A single tyrosine stands out in this binding site, an aromatic ring in a mostly helical surface rich in leucine, isoleucine and valine. It belongs to our target, a DUF4123 domain-containing protein from Acinetobacter.

Here is the target sequence, which may be one domain of the protein: MSLSVFIAVQNDPEQNHRAQLEQQCLKLLAQYGHLIFLLDSTLNPSIFDDVVNALAKKNIAYIPLAIKKDMETSNLFLIRIDDQKVFEQVKDDVLLNLLRNKDMTNDCYFVHGFGASKTESLEELRDQIRNKLVVFDQGRKILFRWYDPRVLIYLNDILEEQNLLSLLDSFAVWHFLHPTGFYSIESQEERAQIKTLALRSLDQSQSVALDLVEIANSVLQQLNDFKDVDVSKLR

And here is the starting design, a 71-residue minibinder: HDGEPVATIELTQSAGNTAIFLSFEDGDNELHLEFELDVDDDDIDDQIDEARDLADDLIDQLNEFRDRYAR

Structure prediction before any mutation:
């Protein structure tokens, strides 16, 4: 594996990924006392409403953008689940939608990922994530979607390790699903010596790489749209 | 299980070259895409535009294919 920050999970089609994800969530809840999920409220609004209505308001945090935007606004939310009964109530909604990331369906990435926070306050975590969303690219401020699995999977190859570690340092552990596998970002003792460095701007090589990632993702989504077509009939 | 979709994605950056390889297969079908750009070349914006055009052309072909079999 060339991903020094990520650990790929074997992508076995017969393996019950739902059960694997649920077990990992229960493990994190037991170990850290809470779960964090990162959601996009526009991709499945009715399910988003069902999830947030099950949560106390202190466990929901909107992440505003710090840049001038077009007509679309940030709909990025952190949710915190610190009670096993609440997790049992919402787990189908969050885990089944997380599993859709493997299929790249039209409503995929409603759930970007999950993990555990290093901070005790959800509002502090929200503020830390917000401060990492905007970078300079060729003299312009842009929204950097580093949390999106379709981007995140490439960042070990695109960013300096110090910058990538700085993006992720608010989490004790973070997980995401991609068609290529299930990935984990965990704290490692041998990396404690590496100073993090805030990502302020992208150089030209990084900007080009991210443009290529965008192009590849548009093609990959179209390939996944053929998943249900019987290819034996294509002649 | 045979015939399950497999996607492989590789990004490489070295010495001014940035390349992405995308491979997708589902048993009987296989698609390989390569986009390789020299970021130190002074026509890099043209190279990115060409990569977008190739991807758009491929997407148009895939959509036309899907329309033929989704009717």

All the structures you will meet are models, and every effect on binding is computed from them, not measured.

That tyrosine is the target's Tyr154, and the binder meets it with Ile9, Leu11 and Ile20. The binder's three strands and its helix also cover a target helix running from about Gln204 to Asp225, and part of the tail beyond. Residues numbered up to 71 are always the binder's, and higher numbers are the target's.

We begin with Thr12Ser + Gln13Lys + Ile44Val, which is expected to make little difference. Gln13, on the binder's first strand, hydrogen-bonds to the target's Ser205, including its backbone, and lysine keeps a bond to that serine. Position 12 has no steady contact either way, while the shorter Val44 only grazes Gln204 and Val208.

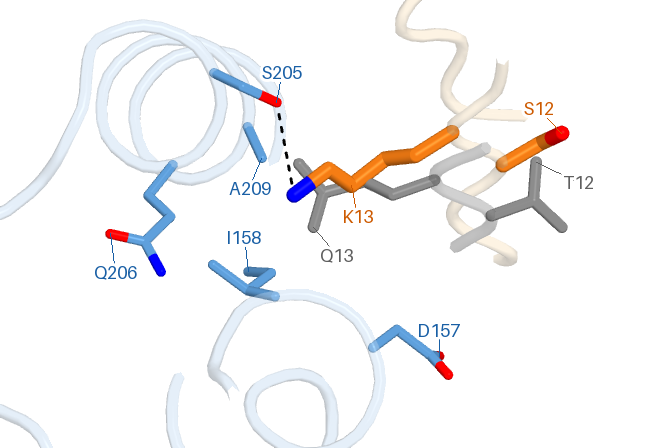
Gln13Lys and Thr12Ser near Asp157, Ile158 and Ser205, with old side chains in gray, new ones in orange and target residues in blue. Only one of the repeated predictions is pictured each time, with dashes for its possible hydrogen bonds; a bond that most other predictions lack is treated as absent in the text.

Taken alone, Ile44Val is also expected to leave binding about the same. Ile44, in the binder's helix, rests against the target's Val208. Valine, one carbon smaller, hardly reaches it, and the binder's Val39 loses touch with Ser205. These contacts seem to carry little weight.

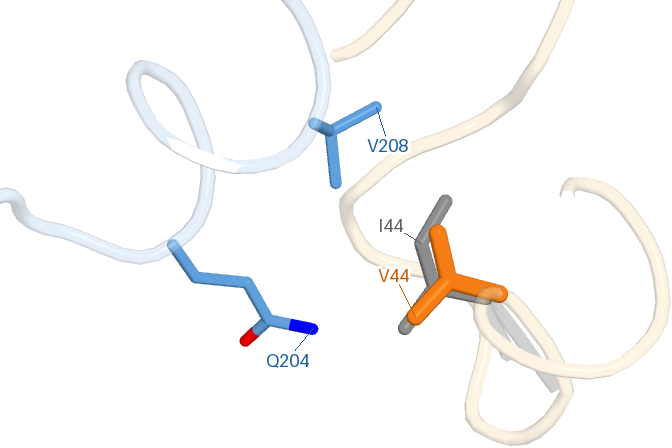
Ile44Val beside the target's Gln204 and Val208.

Next comes Asn29Met + Phe35Tyr + Ile59Gly, and it is expected to hurt. Originally, Asn29 and Phe35 on the third strand touch the target's Val231 and Ile215, and Ile59 lies against Ser218 and Gln222. The variant cannot be placed reliably, so we have no new contacts to read. Glycine removes a side chain and tends to destabilize helices, which makes it a suspect, though only one of three.

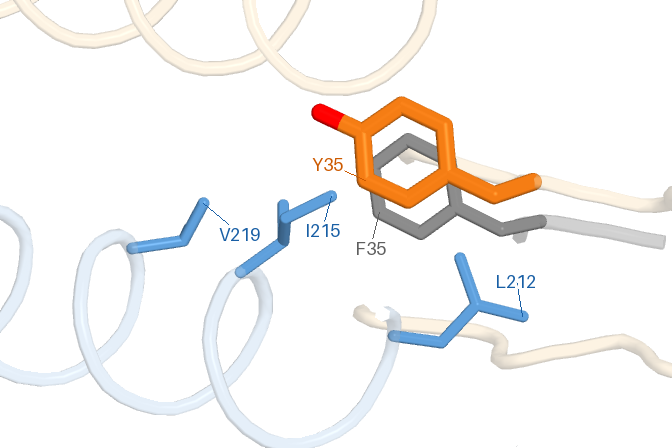
Phe35Tyr with the target's Leu212, Ile215 and Val219.

Phe21Tyr + Ile44Val + Leu58Phe is expected to help a great deal. In the binder's helix, Leu58 only brushes the target's Val219, whereas the larger phenylalanine packs against it. Position 21 makes no steady contact before or after, and Val44 again grazes Val208. The binder shifts: Leu31 leaves Leu223, Pro5 settles on Val229, and both Pro5 and Ala7 form backbone hydrogen bonds with Asp230.

So the first strand now pairs with the target's tail, as neighbors do in a beta sheet. Better filling by Phe58 is a plausible cause, but we cannot separate it from Tyr21. This becomes the best design so far, and we carry all three mutations forward.

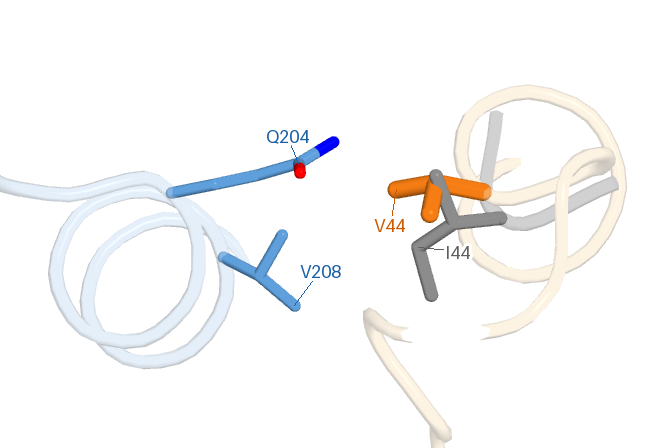
Ile44Val next to Gln204 and Val208 of the target.

With Ala7Pro + Leu11Lys + Arg66Ser, we get a variant that is expected to hurt badly, and no dependable placement emerges. Ala7 bonds through its backbone to the target's Asp230 and Ser232, and proline has no amide hydrogen to donate. Lysine brings a charge where Leu11 sits against Tyr154, Asp157 and Ile158. Serine cannot replace Arg66's salt bridge to Asp225 or its packing on Phe226. Any of these could be responsible.

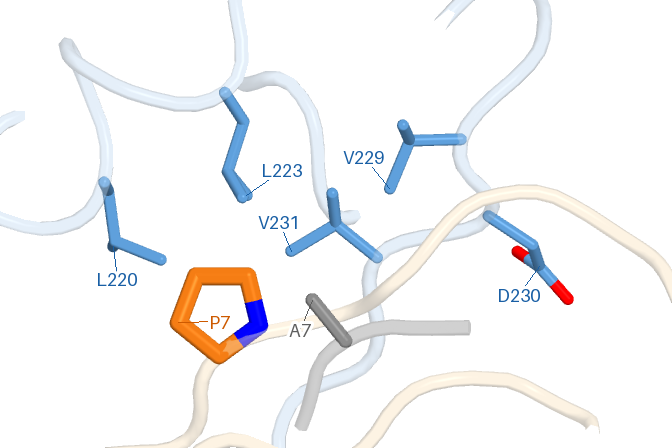
Ala7Pro, laid onto the earlier design's pose, near the target's Leu223, Val229 and Asp230.

Pro5Trp + Val44Ser + Ala55Ile is likewise expected to hurt heavily, and the model settles on no clear arrangement. Val44 has little contact to lose, and Ala55 only skims the target's Ile215 and Val219. Pro5, though, sits on Val229 where the strand pairing begins. Tryptophan may be too bulky there, or the other mutations may disturb the binder's helix.

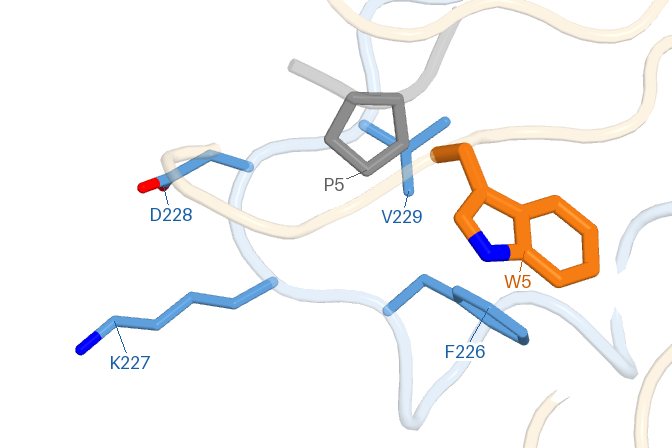
Pro5Trp, laid onto the earlier design's pose, beside the target's Phe226 through Val229.

Now take three neighbors, Thr8Ser + Ile9Gln + Glu10Lys, which together are expected to hurt severely. Thr8 and Glu10 lean on the target's Leu234, while Ile9 packs against Tyr154 and Leu220 and bonds to the backbone of Ser232 and Leu234. None of the replacements holds a steady contact. The binder moves, and Pro5 and Ala7 let go of Asp230. Polar glutamine probably suits that greasy patch poorly, although it is not tested alone.

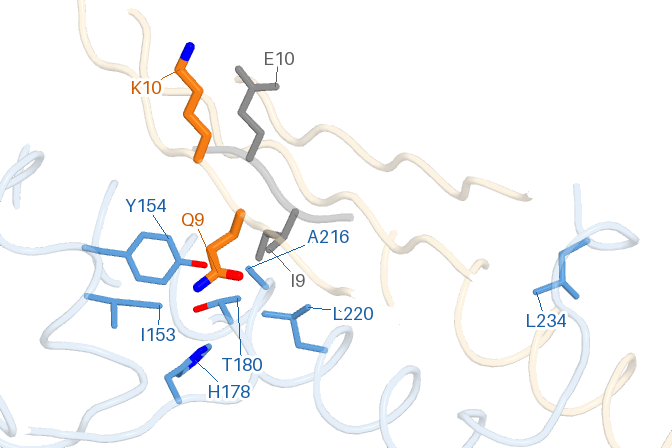
Ile9Gln and Glu10Lys among the target's Tyr154, Leu220 and Leu234.

A large loss is predicted for Leu11Ala + Gln13Asn + Asp53Glu: it too is expected to hurt, and leaves no trustworthy model of the complex. Alanine removes most of the side chain that covers the target's Tyr154 and Ile158, and asparagine may be too short to bond with Ser205. Asp53 has no steady contact to begin with, so suspicion falls mainly on the first strand.

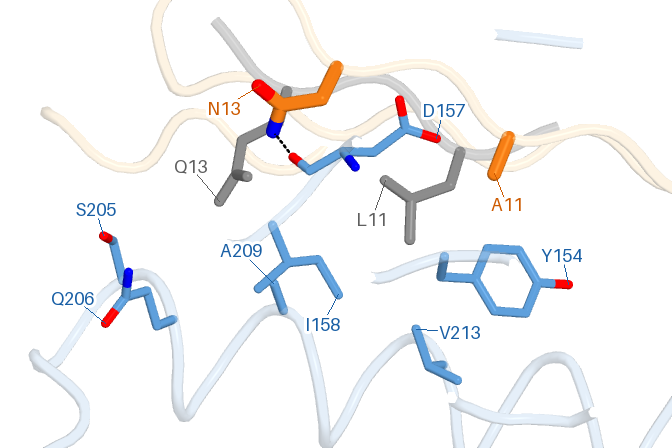
Leu11Ala and Gln13Asn facing the target's Tyr154, Ile158 and Ser205.

Leu11His + Leu22Trp + Phe24Tyr is expected to hurt a lot. His11 keeps the target's Tyr154 and reaches Val213, but loses Asp157 and Ile158. On the second strand, Trp22 keeps Val219 but loses Ala216, and Tyr24 keeps Phe226 but loses Leu223. Thr8 and Glu10 also slip off Leu234, and Ile9's bond to Ser232 goes. These larger or more polar rings seem to fit the nonpolar surface less well.

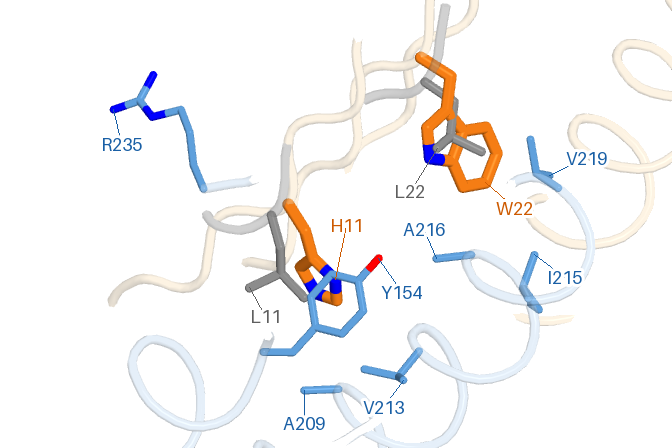
Leu11His and Leu22Trp around the target's Tyr154, Val213, Ala216 and Val219.

What about Ile9Leu + Leu11Met + Phe35Trp? This is expected to hurt greatly, although every replacement is hydrophobic. Met11 trades the target's Asp157 for Ala209 and Val213, and Trp35 adds Ile215 to its contact with Leu212. Leu9 still touches Tyr154 and Leu220, but its backbone bonds to Ser232 and Leu234 vanish, as does Pro5's bond to Asp230. Extra packing apparently cannot pay for lost pairing, which beta-branched isoleucine may support better than leucine.

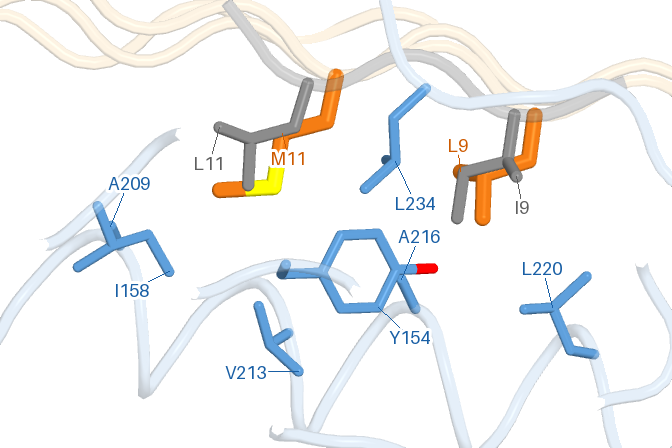
Ile9Leu and Leu11Met against the target's Tyr154, Ile158 and Leu220.

Pro5Val + Ala7Phe + Leu37Phe is expected to hurt substantially, with no convincing binding position found. Pro5 and Ala7 normally pair with the target's tail, and Leu37, on the third strand, nestles against Val208 and Leu212. All three replacements are bulkier, so crowding is possible, but we cannot see where.

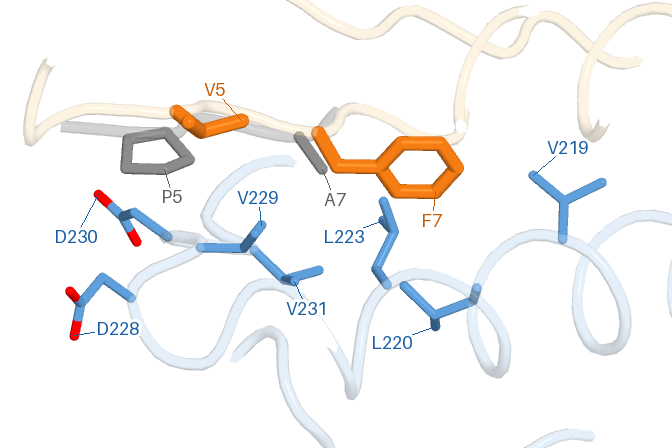
Pro5Val and Ala7Phe near the target's Leu220, Leu223, Val229 and Asp230.

The trial of Ala7Tyr + Gly16His + Ile59Phe is also expected to hurt considerably. Tyr7 packs on the target's Pro179 and Leu220 instead of bonding to Asp230 and Ser232, and Pro5 comes away as the binder shifts. His16, in a loop, loses glycine's faint contact with Ser205, while Phe59 adds Ser218 to Val219 and Gln222. Again, new side-chain contacts come with lost pairing, perhaps because the ring at position 7 pushes the strand away.

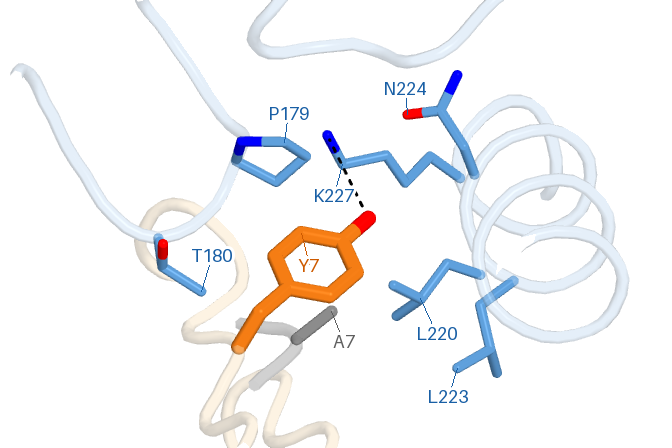
Ala7Tyr, with the old binder laid onto the new pose, near the target's Pro179, Leu220 and Leu223.

Pro5Val on its own is expected to hurt sharply. Valine keeps the backbone bond to the target's Asp230, but packs on Phe226 in place of Val229, and the binder's Glu4 comes close to Asp230, negative against negative. Further along, Ile9 touches Leu234 but loses its bond to Ser232, and Thr8 and Glu10 leave Leu234. Here we can blame one mutation. Proline's rigid ring probably helps line up the strand that follows.

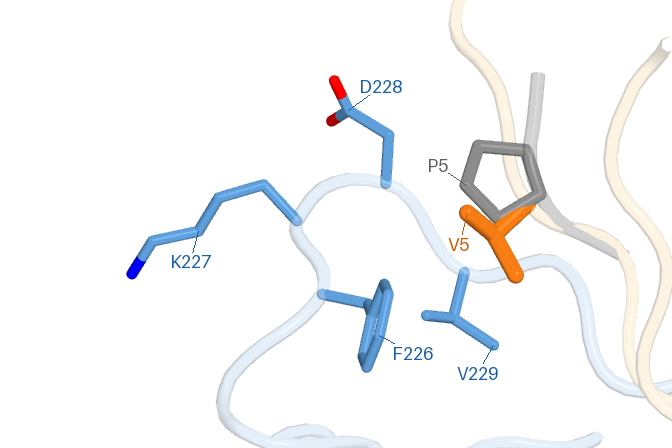
Pro5Val alongside the target's Phe226, Lys227, Asp228 and Val229.

We turn to Ala7Ile + Ile20Leu + Phe24Leu, which is expected to hurt. Ile7 loses alanine's backbone bonds and scarcely touches the target's Leu220, while Pro5 detaches from Val229 and Asp230. Leu20 keeps Ala216 but gives up Leu212, and Leu24 loses Phe226 and only brushes Leu223. Weaker pairing and thinner packing may both contribute.

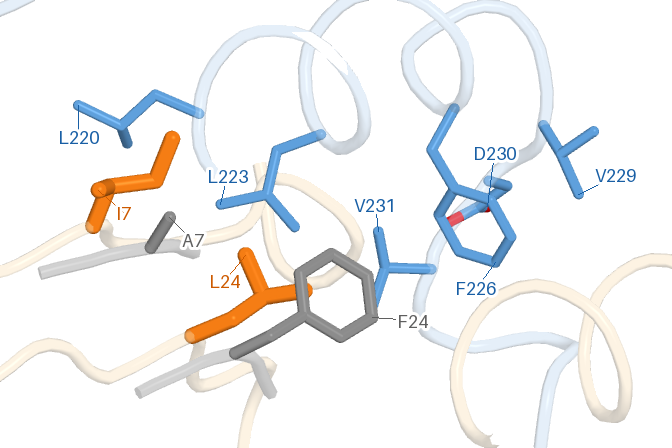
Ala7Ile and Phe24Leu near the target's Leu220, Leu223, Phe226 and Asp230.

As for Thr8Ile + Leu22Lys + Leu37Phe, it is expected to hurt markedly, and its placement is too uncertain to interpret. Before the change, Thr8 touches the target's Leu234, Leu22 covers Ala216 and Val219, and Leu37 covers Val208 and Leu212. Burying a lysine at position 22 would probably be costly, though the other mutations may share the blame.

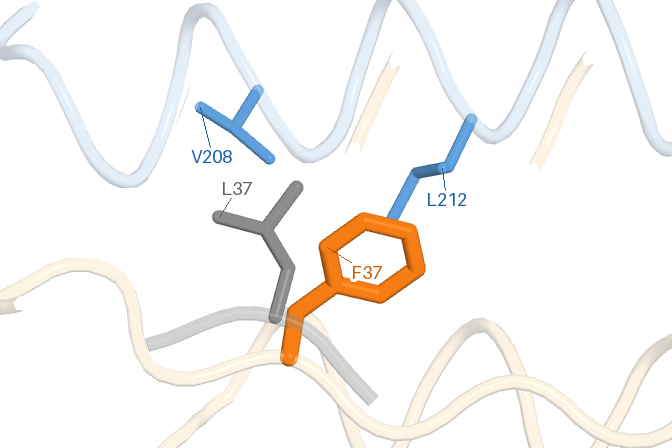
Leu37Phe by the target's Val208 and Leu212.

The single mutation Gln13Phe is expected to help. It gives up the hydrogen bonds to the target's Ser205 and lays a ring against Asp157, Ile158 and Ala209. Nearby, Leu11 gains Val213 and Ala7 gains Leu223, while Ile9 trades Tyr154 for Ala216 and Thr18 loses its packing. Covering this patch seems worth more than glutamine's polar bonds. We keep Phe13 in the new best design so far.

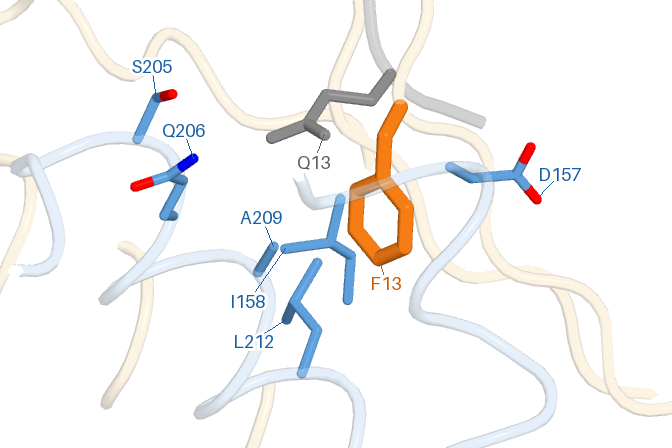
Gln13Phe among the target's Asp157, Ile158, Ser205 and Ala209.

Building on that, Thr12Ser + Phe13Lys + Leu22Ala is expected to help as well. Lys13 keeps the ring's contacts, reaches the target's Gln206 and restores a hydrogen bond to Ser205, a job suited to a long carbon chain with a polar tip. Ser12 grazes Asp157, and Ala22 only just reaches Val219, which Ile9 now packs against. Several contacts with Ala216 disappear. Glu10 gains a salt bridge to Lys233, though it also nears the like-charged Asp157.

Remember that Ser12 and Lys13 brought no gain in the first trial. The difference may lie in the shifted pose or the smaller Ala22, and we cannot credit any one mutation. All three are kept.

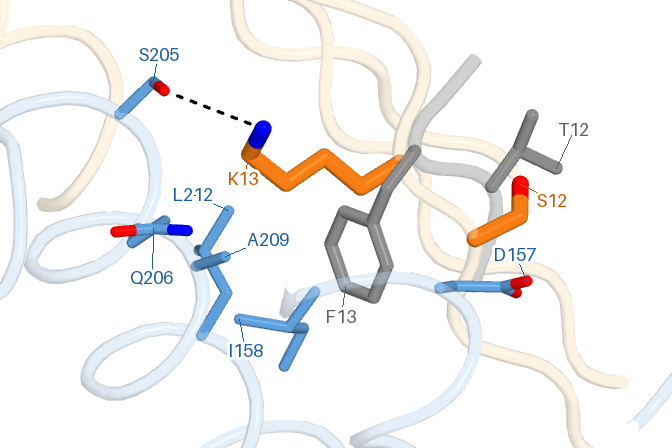
Phe13Lys and Thr12Ser near the target's Asp157, Ile158, Ser205 and Gln206.

That gives us the best design overall: HDGEPVATIELSKSAGNTAIYASFEDGDNELHLEFELDVDDDDVDDQIDEARDLADDFIDQLNEFRDRYAR

It carries Thr12Ser + Gln13Lys + Phe21Tyr + Leu22Ala + Ile44Val + Leu58Phe, has a confidently modelled interface, and is predicted to bind far better than the start.

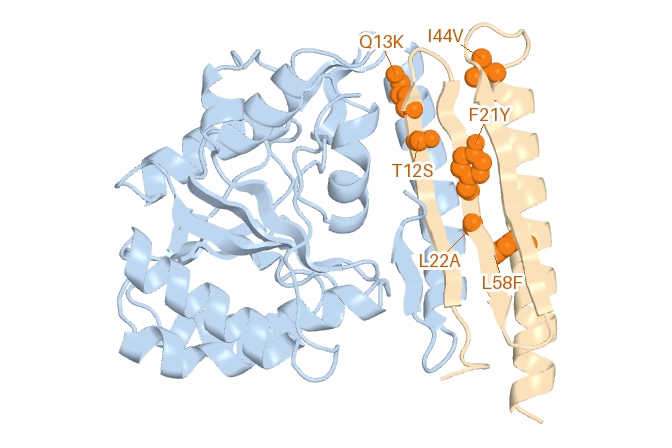
The whole final complex, with the target in pale blue, the binder in pale orange and side chains that differ from the start as orange spheres.

So what does this target want? The predictions favor, above all, a binder strand paired with its tail from Asp230 to Leu234, with proline at position 5, a small alanine at 7 and isoleucine at 9. They favor leucine at 11 against Tyr154 and Ile158, and a side chain at 13 that covers Ile158 and Ala209, either phenylalanine or, in the right setting, lysine.

Along the target's helix and the loop after it, they favor nonpolar cover: Ile20 and Leu37 on Leu212, Phe58 on Val219 and Leu223, and Phe24 on Leu223 and Phe226. Position 22 can be small, and 44 accepts isoleucine or valine. They argue against replacing Pro5 and, on the evidence of combined mutations, against bulk or proline at 7, polar side chains at 9 and 11, tryptophan or lysine at 22, and extra packing that comes at the cost of strand pairing.